The target is a NIPSNAP domain-containing protein from Pseudomonadota.

Target sequence: MIYELKKYTANPGKAEALKQRFQARTMPIFERLGIEVLHCWTEPGAPDAFYYLTRFPSAEARDAALQAFGADPEWKAAKAASETDGPLLAGQTTVALVPTEFSPHEKA

Starting nanobody, numbered sequentially along the chain: EVQLQASGGGLVQAGGSLRLSCAASRSIPGVLYTGWYRQAPGKQRELVASIFRSGYTYYPDSVKGRFAISRDNAENTVYLQMNSLKPEDTAVYYCNTSVRGRRDFWGQGTQVTVSS

This is the structural model for those sequences.
């Protein structure tokens, strides 16, 4: 099992559009594809930041699943439709994580 | 309470085949993916096949072209067809099912032994 913590930083004025797209389009498409979202968060004091945690059977299975997501026609259409006035993301960071033996839960 | 039953292990000659089964005691709503893992003595557990809700499958290079994962939703069962078996495939094989918002389900291991 591998976990992936992503932090998205929205472009100015795009933070709500980014969160709305994630809830309304990204999460249902992830569900259809079998991509597991464990949590989503915002950060107090950083209104442009958005975080979410995913889990995959392995790092290589993650790469395959995310490649399928990026090629998904429903996602491509949703991304294009939401970005007619420019991209929603200014940037993103990704941290790959593995559970410790002392993690209190099987899932984060 | 859902239980996963892994079965189909055994002793086989190199070049032979086995079919593993991972049967759920009832239908499981919200399945995201099912994976087969193996663990040899003194080694870390490794993924050898996965099938996502979409039907997309993944195999590591060590088994690609030899192993095939498939799903029968009517029987609540996921299969691992293992062909062209090698001594290095000798391990305990485990199935795992990931479910939205719930703990994973794990089957008990089934021993696969491949003799030269």
């Amino acid at each position: 099992m591998i976990y992936e913590l992503k932090k998205y930083t929205a472009n100015p004025g795009k933070a709500e559009a980014l969160k709305q797209r994630f809830q309304a389009r990204t999460m249902p498409i992830f569900e259809r594809l079998g991509i597991e979202v464990l949590h989503c968060w915002t950060e107090p004091g950083a209104p442009d930041a958005f975080y979410y945690l995913t889990r995959f059977p392995s790092a290589e299975a993650r790469d395959a699943a995310l490649q399928a997501f990026g090629a998904d026609p429903e996602w491509k259409a949703a991304k294009a439709a939401s970005e007619t006035d420019g991209p929603l993301l200014a940037g993103q960071t990704t941290v790959a994580l593995v559970p410790t033996e002392f993690s209190p839960h099987e899932k984060a | 309470e859902v239980q996963l039953q892994a079965s189909g292990g055994g002793l086989v000659q190199a070049g032979g085949s086995l079919r593993l089964s991972c049967a759920a005691s009832r239908s499981i709503p919200g399945v995201l993916y099912t994976g087969w893992y193996r663990q040899a003595p003194g080694k870390q557990r490794e993924l050898v096949a996965s099938i996502f809700r979409s039907g997309y499958t993944y195999y590591p290079d060590s088994v690609k072209g030899r192993f095939a994962i498939s799903r029968d939703n009517a029987e609540n069962t996921v299969y691992l067809q293992m062909n062209s078996l090698k001594p290095e495939d000798t391990a305990v094989y485990y199935c795992n099912t990931s479910v939205r918002g719930r703990r994973d389900f794990w089957g008990q291991g089934t021993q696969v032994t491949v003799s030269s």

All structures and effects here come from computer predictions, and none has been confirmed by experiment.

With F52Y, the binder is predicted to hold the target far less firmly. In the parent sequence, F52 of CDR2 rests against the target's P57, A61 and A65, while the variant cannot be placed reliably. Tyrosine adds only a hydroxyl, which this nonpolar patch probably has no room or hydrogen-bonding partner for. F52 stays.

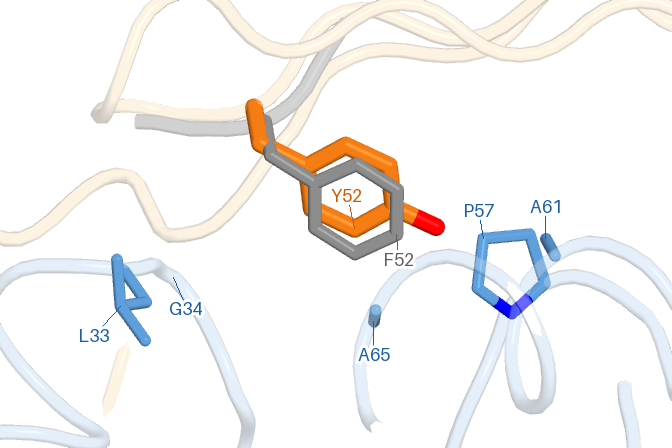
F52Y overlaid on the parent's pose near target P57, A61 and A65, with the old side chain gray, the new one orange and target residues blue. These views use one predicted model apiece and draw its polar contacts as dashes; a bond that most other predictions lack is treated as absent in the text.

The Y58G variant is thought to leave the binder much less able to bind. Y58, also in CDR2, lies against the target's helical E60 and A61, and with glycine no dependable binding mode emerges. Removing the ring likely uncovers that surface and loosens the backbone, so the mutation is dropped.

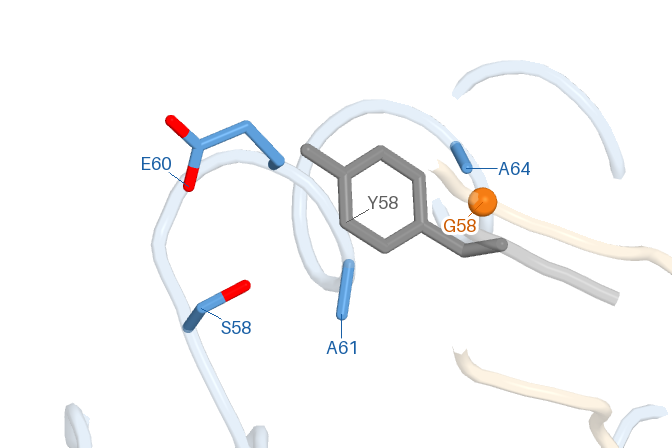
Y58G beside target E60 and A61.

With L32S+S54W, predicted affinity falls steeply. The parent's L32 in CDR1 covers target G34 and E36, and its S54 in CDR2 touches target L33; the variant's position is uncertain. Serine may cover too little at one site, or tryptophan may crowd the other. Neither is kept.

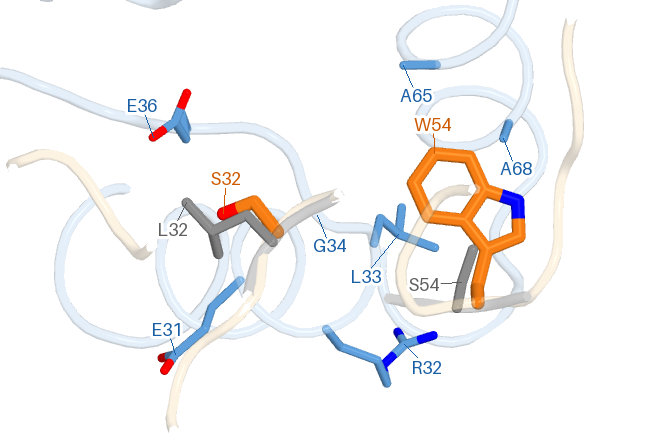
L32S+S54W near target L33, G34 and E36.

Modelled binding by the S54A+Y58H variant surpasses that of the parent sequence. A54 still meets target L33, and H58 still lies against target E60 and A61, although the binder's Y33 loses a hydrogen bond to target R55. Alanine plausibly suits a leucine neighbor, and histidine preserves a flat ring, but the contacts do not explain the gain or assign it to either mutation. Both enter the parent sequence.

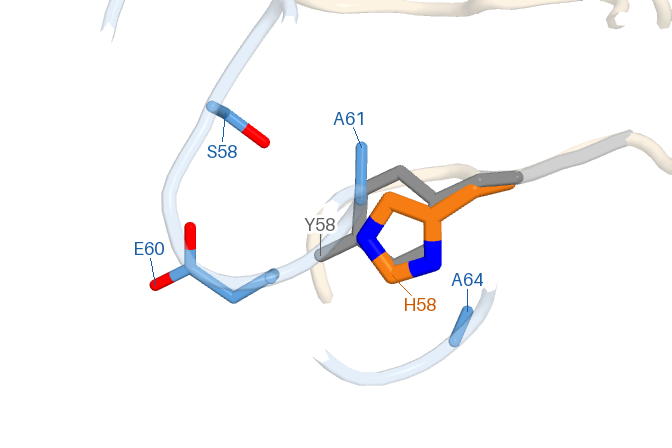
Y58H beside target E60 and A61.

In the presence of L32K+Y33F, predicted binding appears greatly diminished. The parent's L32 contacts target G34 and E36 and its Y33 contacts target P57, but the variant yields no trustworthy arrangement. Either the new charge or the missing hydroxyl in CDR1 could be responsible, and both are discarded.

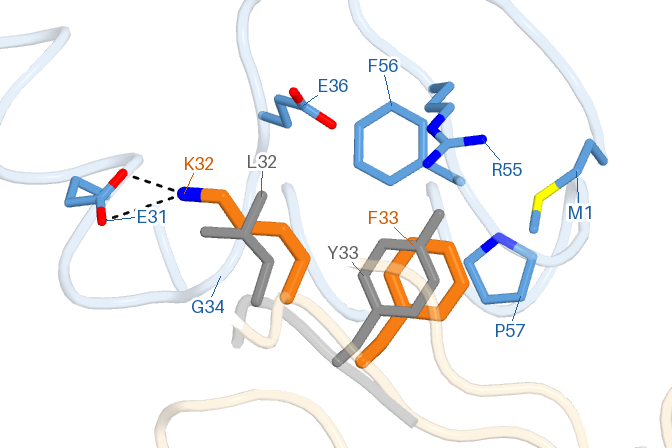
L32K+Y33F near target G34, E36 and P57.

With Y56F, the binder is expected to hold the target more firmly. Y56 in CDR2 touches the target's L33 and A68; phenylalanine keeps these contacts and also reaches A65. Nearby, the binder's A54 gains a backbone-to-backbone hydrogen bond with target L33. A ring without a hydroxyl seems to settle better against these hydrophobic helix residues. Y56F joins the parent sequence.

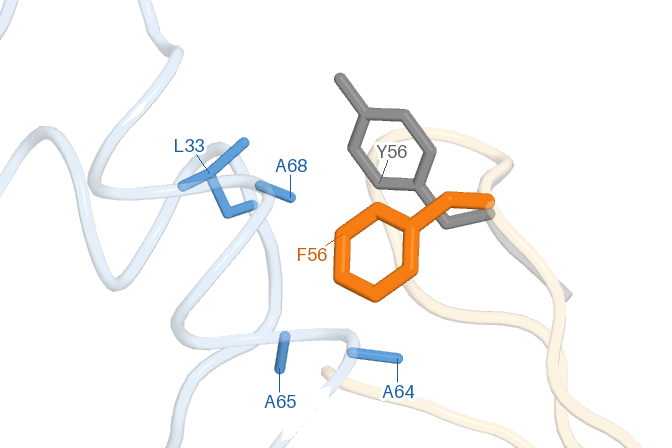
Y56F among target L33, A65 and A68.

The L32M+S98D variant is predicted to leave the binder less able to bind. Methionine extends leucine's contacts to target E31 and I35. In CDR3, S98 hydrogen-bonds to target E36 and R55, whereas aspartate forms a salt bridge with R55 but sits near the like charge of E36. The binder's V99 and R102 lose backbone hydrogen bonds to target K107 as its G101 gains one to E36. This CDR3 rearrangement may outweigh the new contacts, though methionine could share the blame. The parent stands.

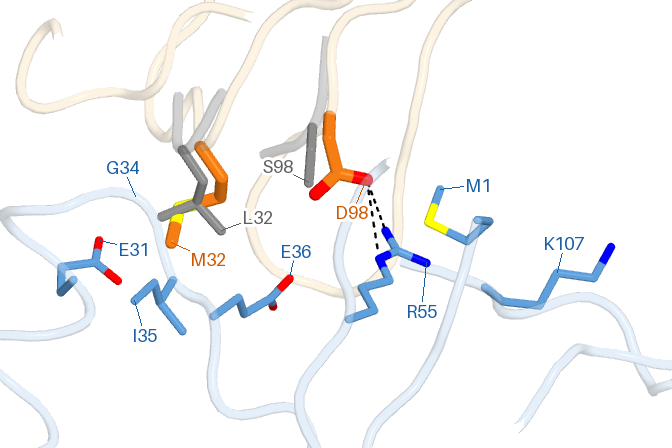
L32M+S98D near target E31, I35, E36 and R55.

With F52S, computed affinity falls sharply. Phenylalanine spans the target's G34, P57, A61 and A65; serine instead touches L33 and hydrogen-bonds to the backbone of R32. The binder's A54 also shifts from target L33 to R32. Since tyrosine fares badly too, this site appears to need both bulk and a nonpolar tip. F52 is retained.

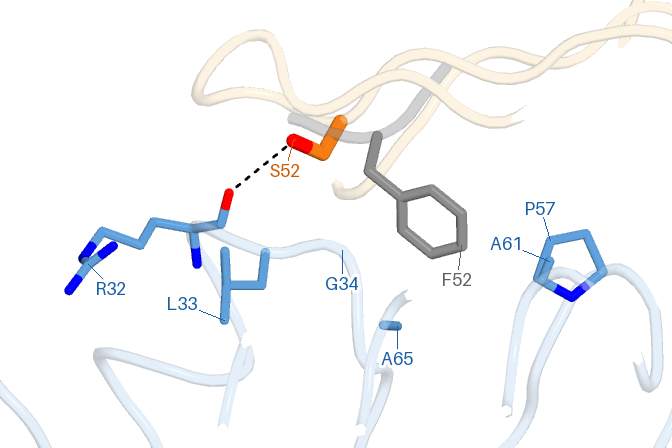
F52S near target R32, L33, P57 and A65.

Predicted binding by the N96V variant resembles that of the parent sequence. At this CDR3 position, asparagine and valine alike only graze target M1, so polarity probably matters little. The parent keeps N96.

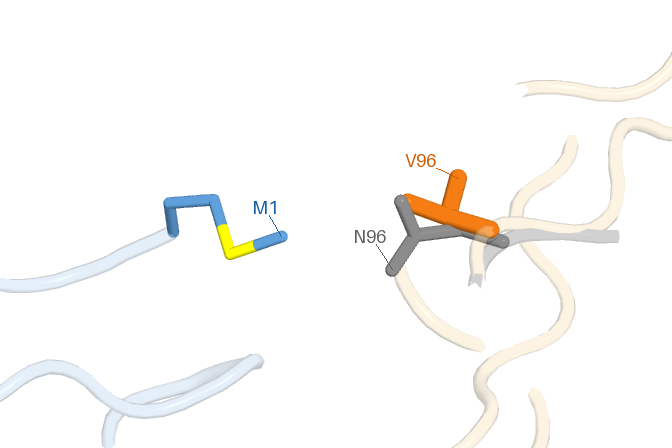
N96V near target M1.

In the presence of S98D+D104Y, modelled binding appears much weaker. D98 again replaces serine's hydrogen bonds with a salt bridge to target R55, and the binder's V99 and R102 again release target K107. In CDR3, D104 forms salt bridges with target R55 and K107, while tyrosine merely leans on M1 and E106. Losing those charge pairs probably costs more than is saved by moving an acid away from target E36 and E106, although D104Y is not tested alone. Neither mutation is adopted.

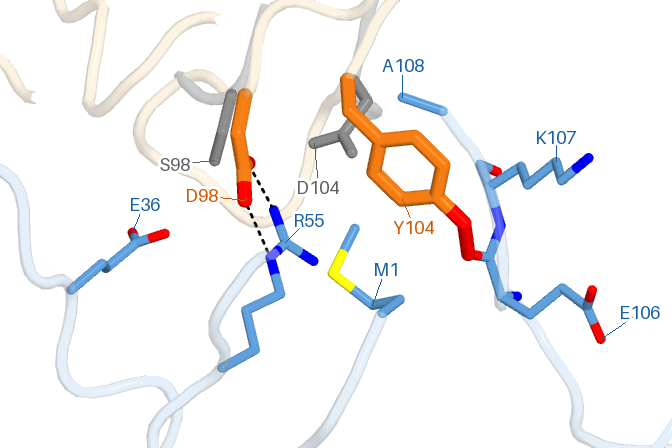
S98D+D104Y near target E36, R55, E106 and K107.

With A54T, the binder is predicted to grip the target far less firmly. Alanine nestles against target L33 and bonds to its backbone, while the threonine variant has no well-defined placement. Serine and alanine both fit here, suggesting that threonine's branch obstructs a close approach. A54 stays.

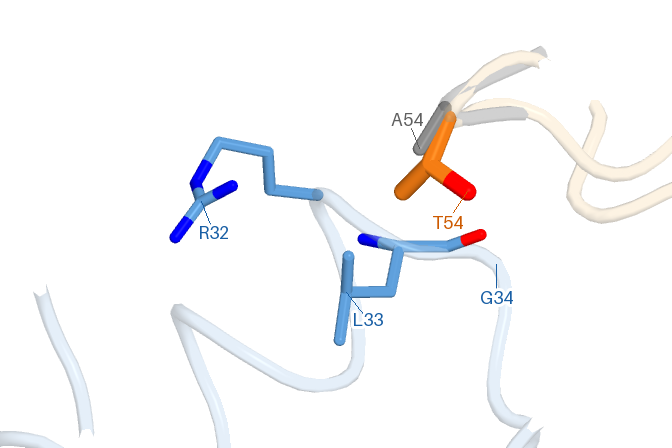
A54T overlaid on the parent's pose beside target R32, L33 and G34.

The Y33E variant is thought to leave the binder far less able to bind. The tyrosine ring lies against target P57, and with glutamate the complex is no longer predicted reliably. The mutation removes a good partner for proline and may bring negative charge too near target E36. It is set aside.

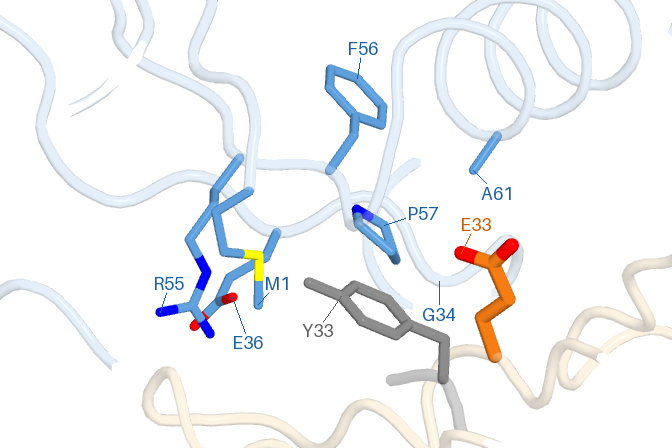
Y33E near target E36, R55 and P57.

With Y33F+S98Y, expected affinity drops markedly. The parent's Y33 contacts target P57 and its S98 bonds to target E36 and R55, but the variant finds no convincing fit. A large ring at 98 may crowd the interface, or the hydroxyl at 33 may matter; the pairing leaves this open. The parent is unchanged.

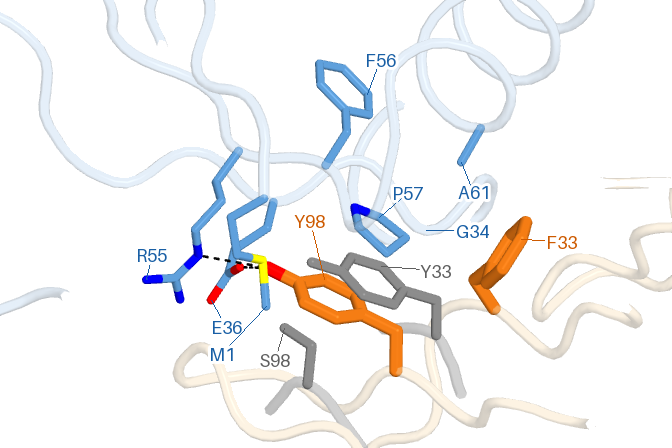
Y33F+S98Y near target E36, R55 and P57.

Computed binding by the L32K+R103E variant trails far behind that of the parent sequence. Lysine keeps leucine's contacts with target G34 and E36 and adds a salt bridge to E31. In CDR3, R103 only brushes target E106 and K107, whereas glutamate pairs with K107. However, the binder's L47 loses contact with target S58, its F56 with L33, and its S98 no longer bonds to E36. Exposed salt bridges may be poor compensation for this disturbed fit, and both mutations are dropped.

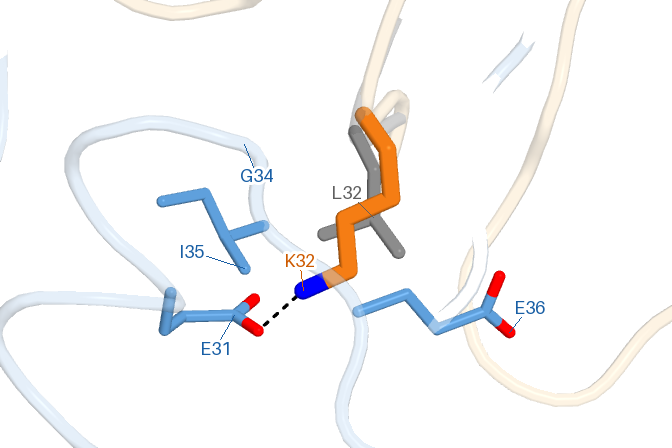
L32K beside target E31, G34 and E36.

In the presence of L32Q+Y33D, predicted binding appears severely diminished. The parent's contacts from L32 to target G34 and E36, and from Y33 to target P57, give way to an unresolved arrangement. Polar replacements likely cover this surface poorly, and the acid at 33 echoes Y33E. Neither is carried forward.

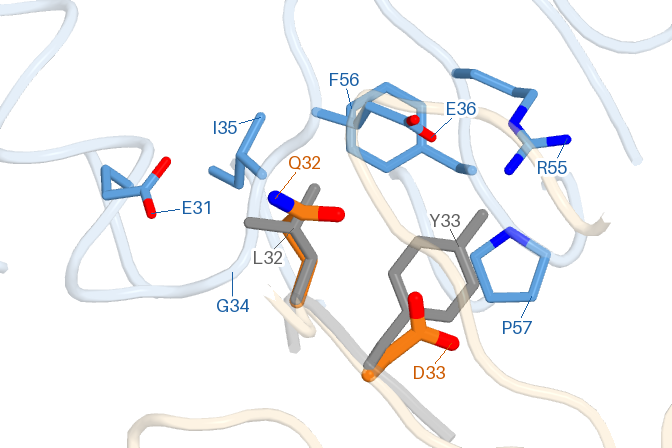
L32Q+Y33D overlaid on the parent's pose near target G34, E36 and P57.

With S98A+R103D, the binder is predicted to hold the target more firmly. Alanine gives up serine's hydrogen bonds and only skims target E36 and R55. Aspartate replaces a marginally engaged arginine and sits near the like charge of target E106. These contacts do not explain the improvement, and neither mutation can be credited alone, but the serine's bonds seem dispensable. Both are kept.

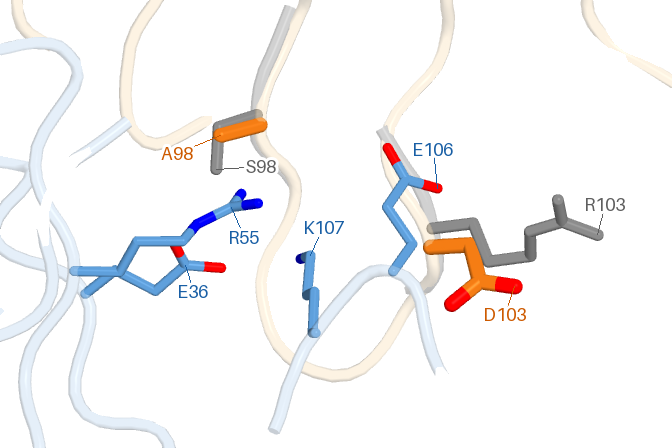
S98A+R103D near target E36, R55, E106 and K107.

The best design overall carries S54A+Y56F+Y58H+S98A+R103D. It has a confidently modelled interface and is predicted to bind far better than the starting nanobody.

Final sequence: EVQLQASGGGLVQAGGSLRLSCAASRSIPGVLYTGWYRQAPGKQRELVASIFRAGFTHYPDSVKGRFAISRDNAENTVYLQMNSLKPEDTAVYYCNTAVRGRDDFWGQGTQVTVSS

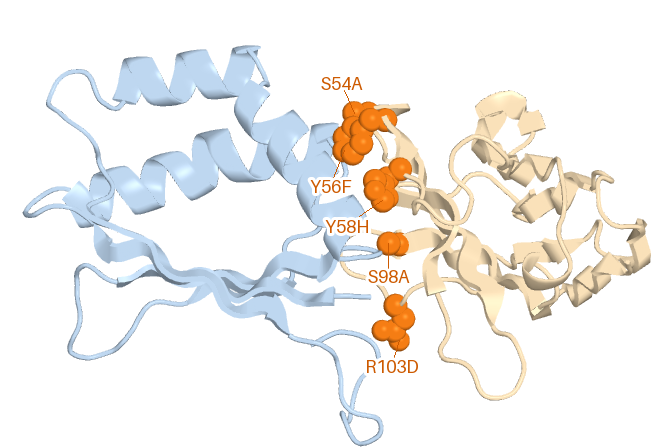
The final complex, with the target pale blue, the binder pale orange and side chains that differ from the start as orange spheres.

The predictions favor a binder whose CDR2 fits closely against the target's nonpolar patch of L33, P57, A61, A65 and A68. This calls for phenylalanine at binder positions 52 and 56, a small unbranched residue at 54, and a ring such as histidine at 58. In CDR1, they favor keeping L32 over target G34 and E36, and Y33 against target P57, where it also bonds to R55 in the final design.

Around this patch, the favored design pairs its R53 and R100 with target E31 and its D104 with target R55 and K107, while the CDR3 backbone bonds to K107. Binder position 98 does best when small and uncharged, as alanine accompanied by D103, and position 96 accepts asparagine or valine. The predictions argue against a hydroxyl at 52, branching or bulk at 54, an acid at 33, stripping the ring from 58, and new salt bridges that come at the expense of the existing fit.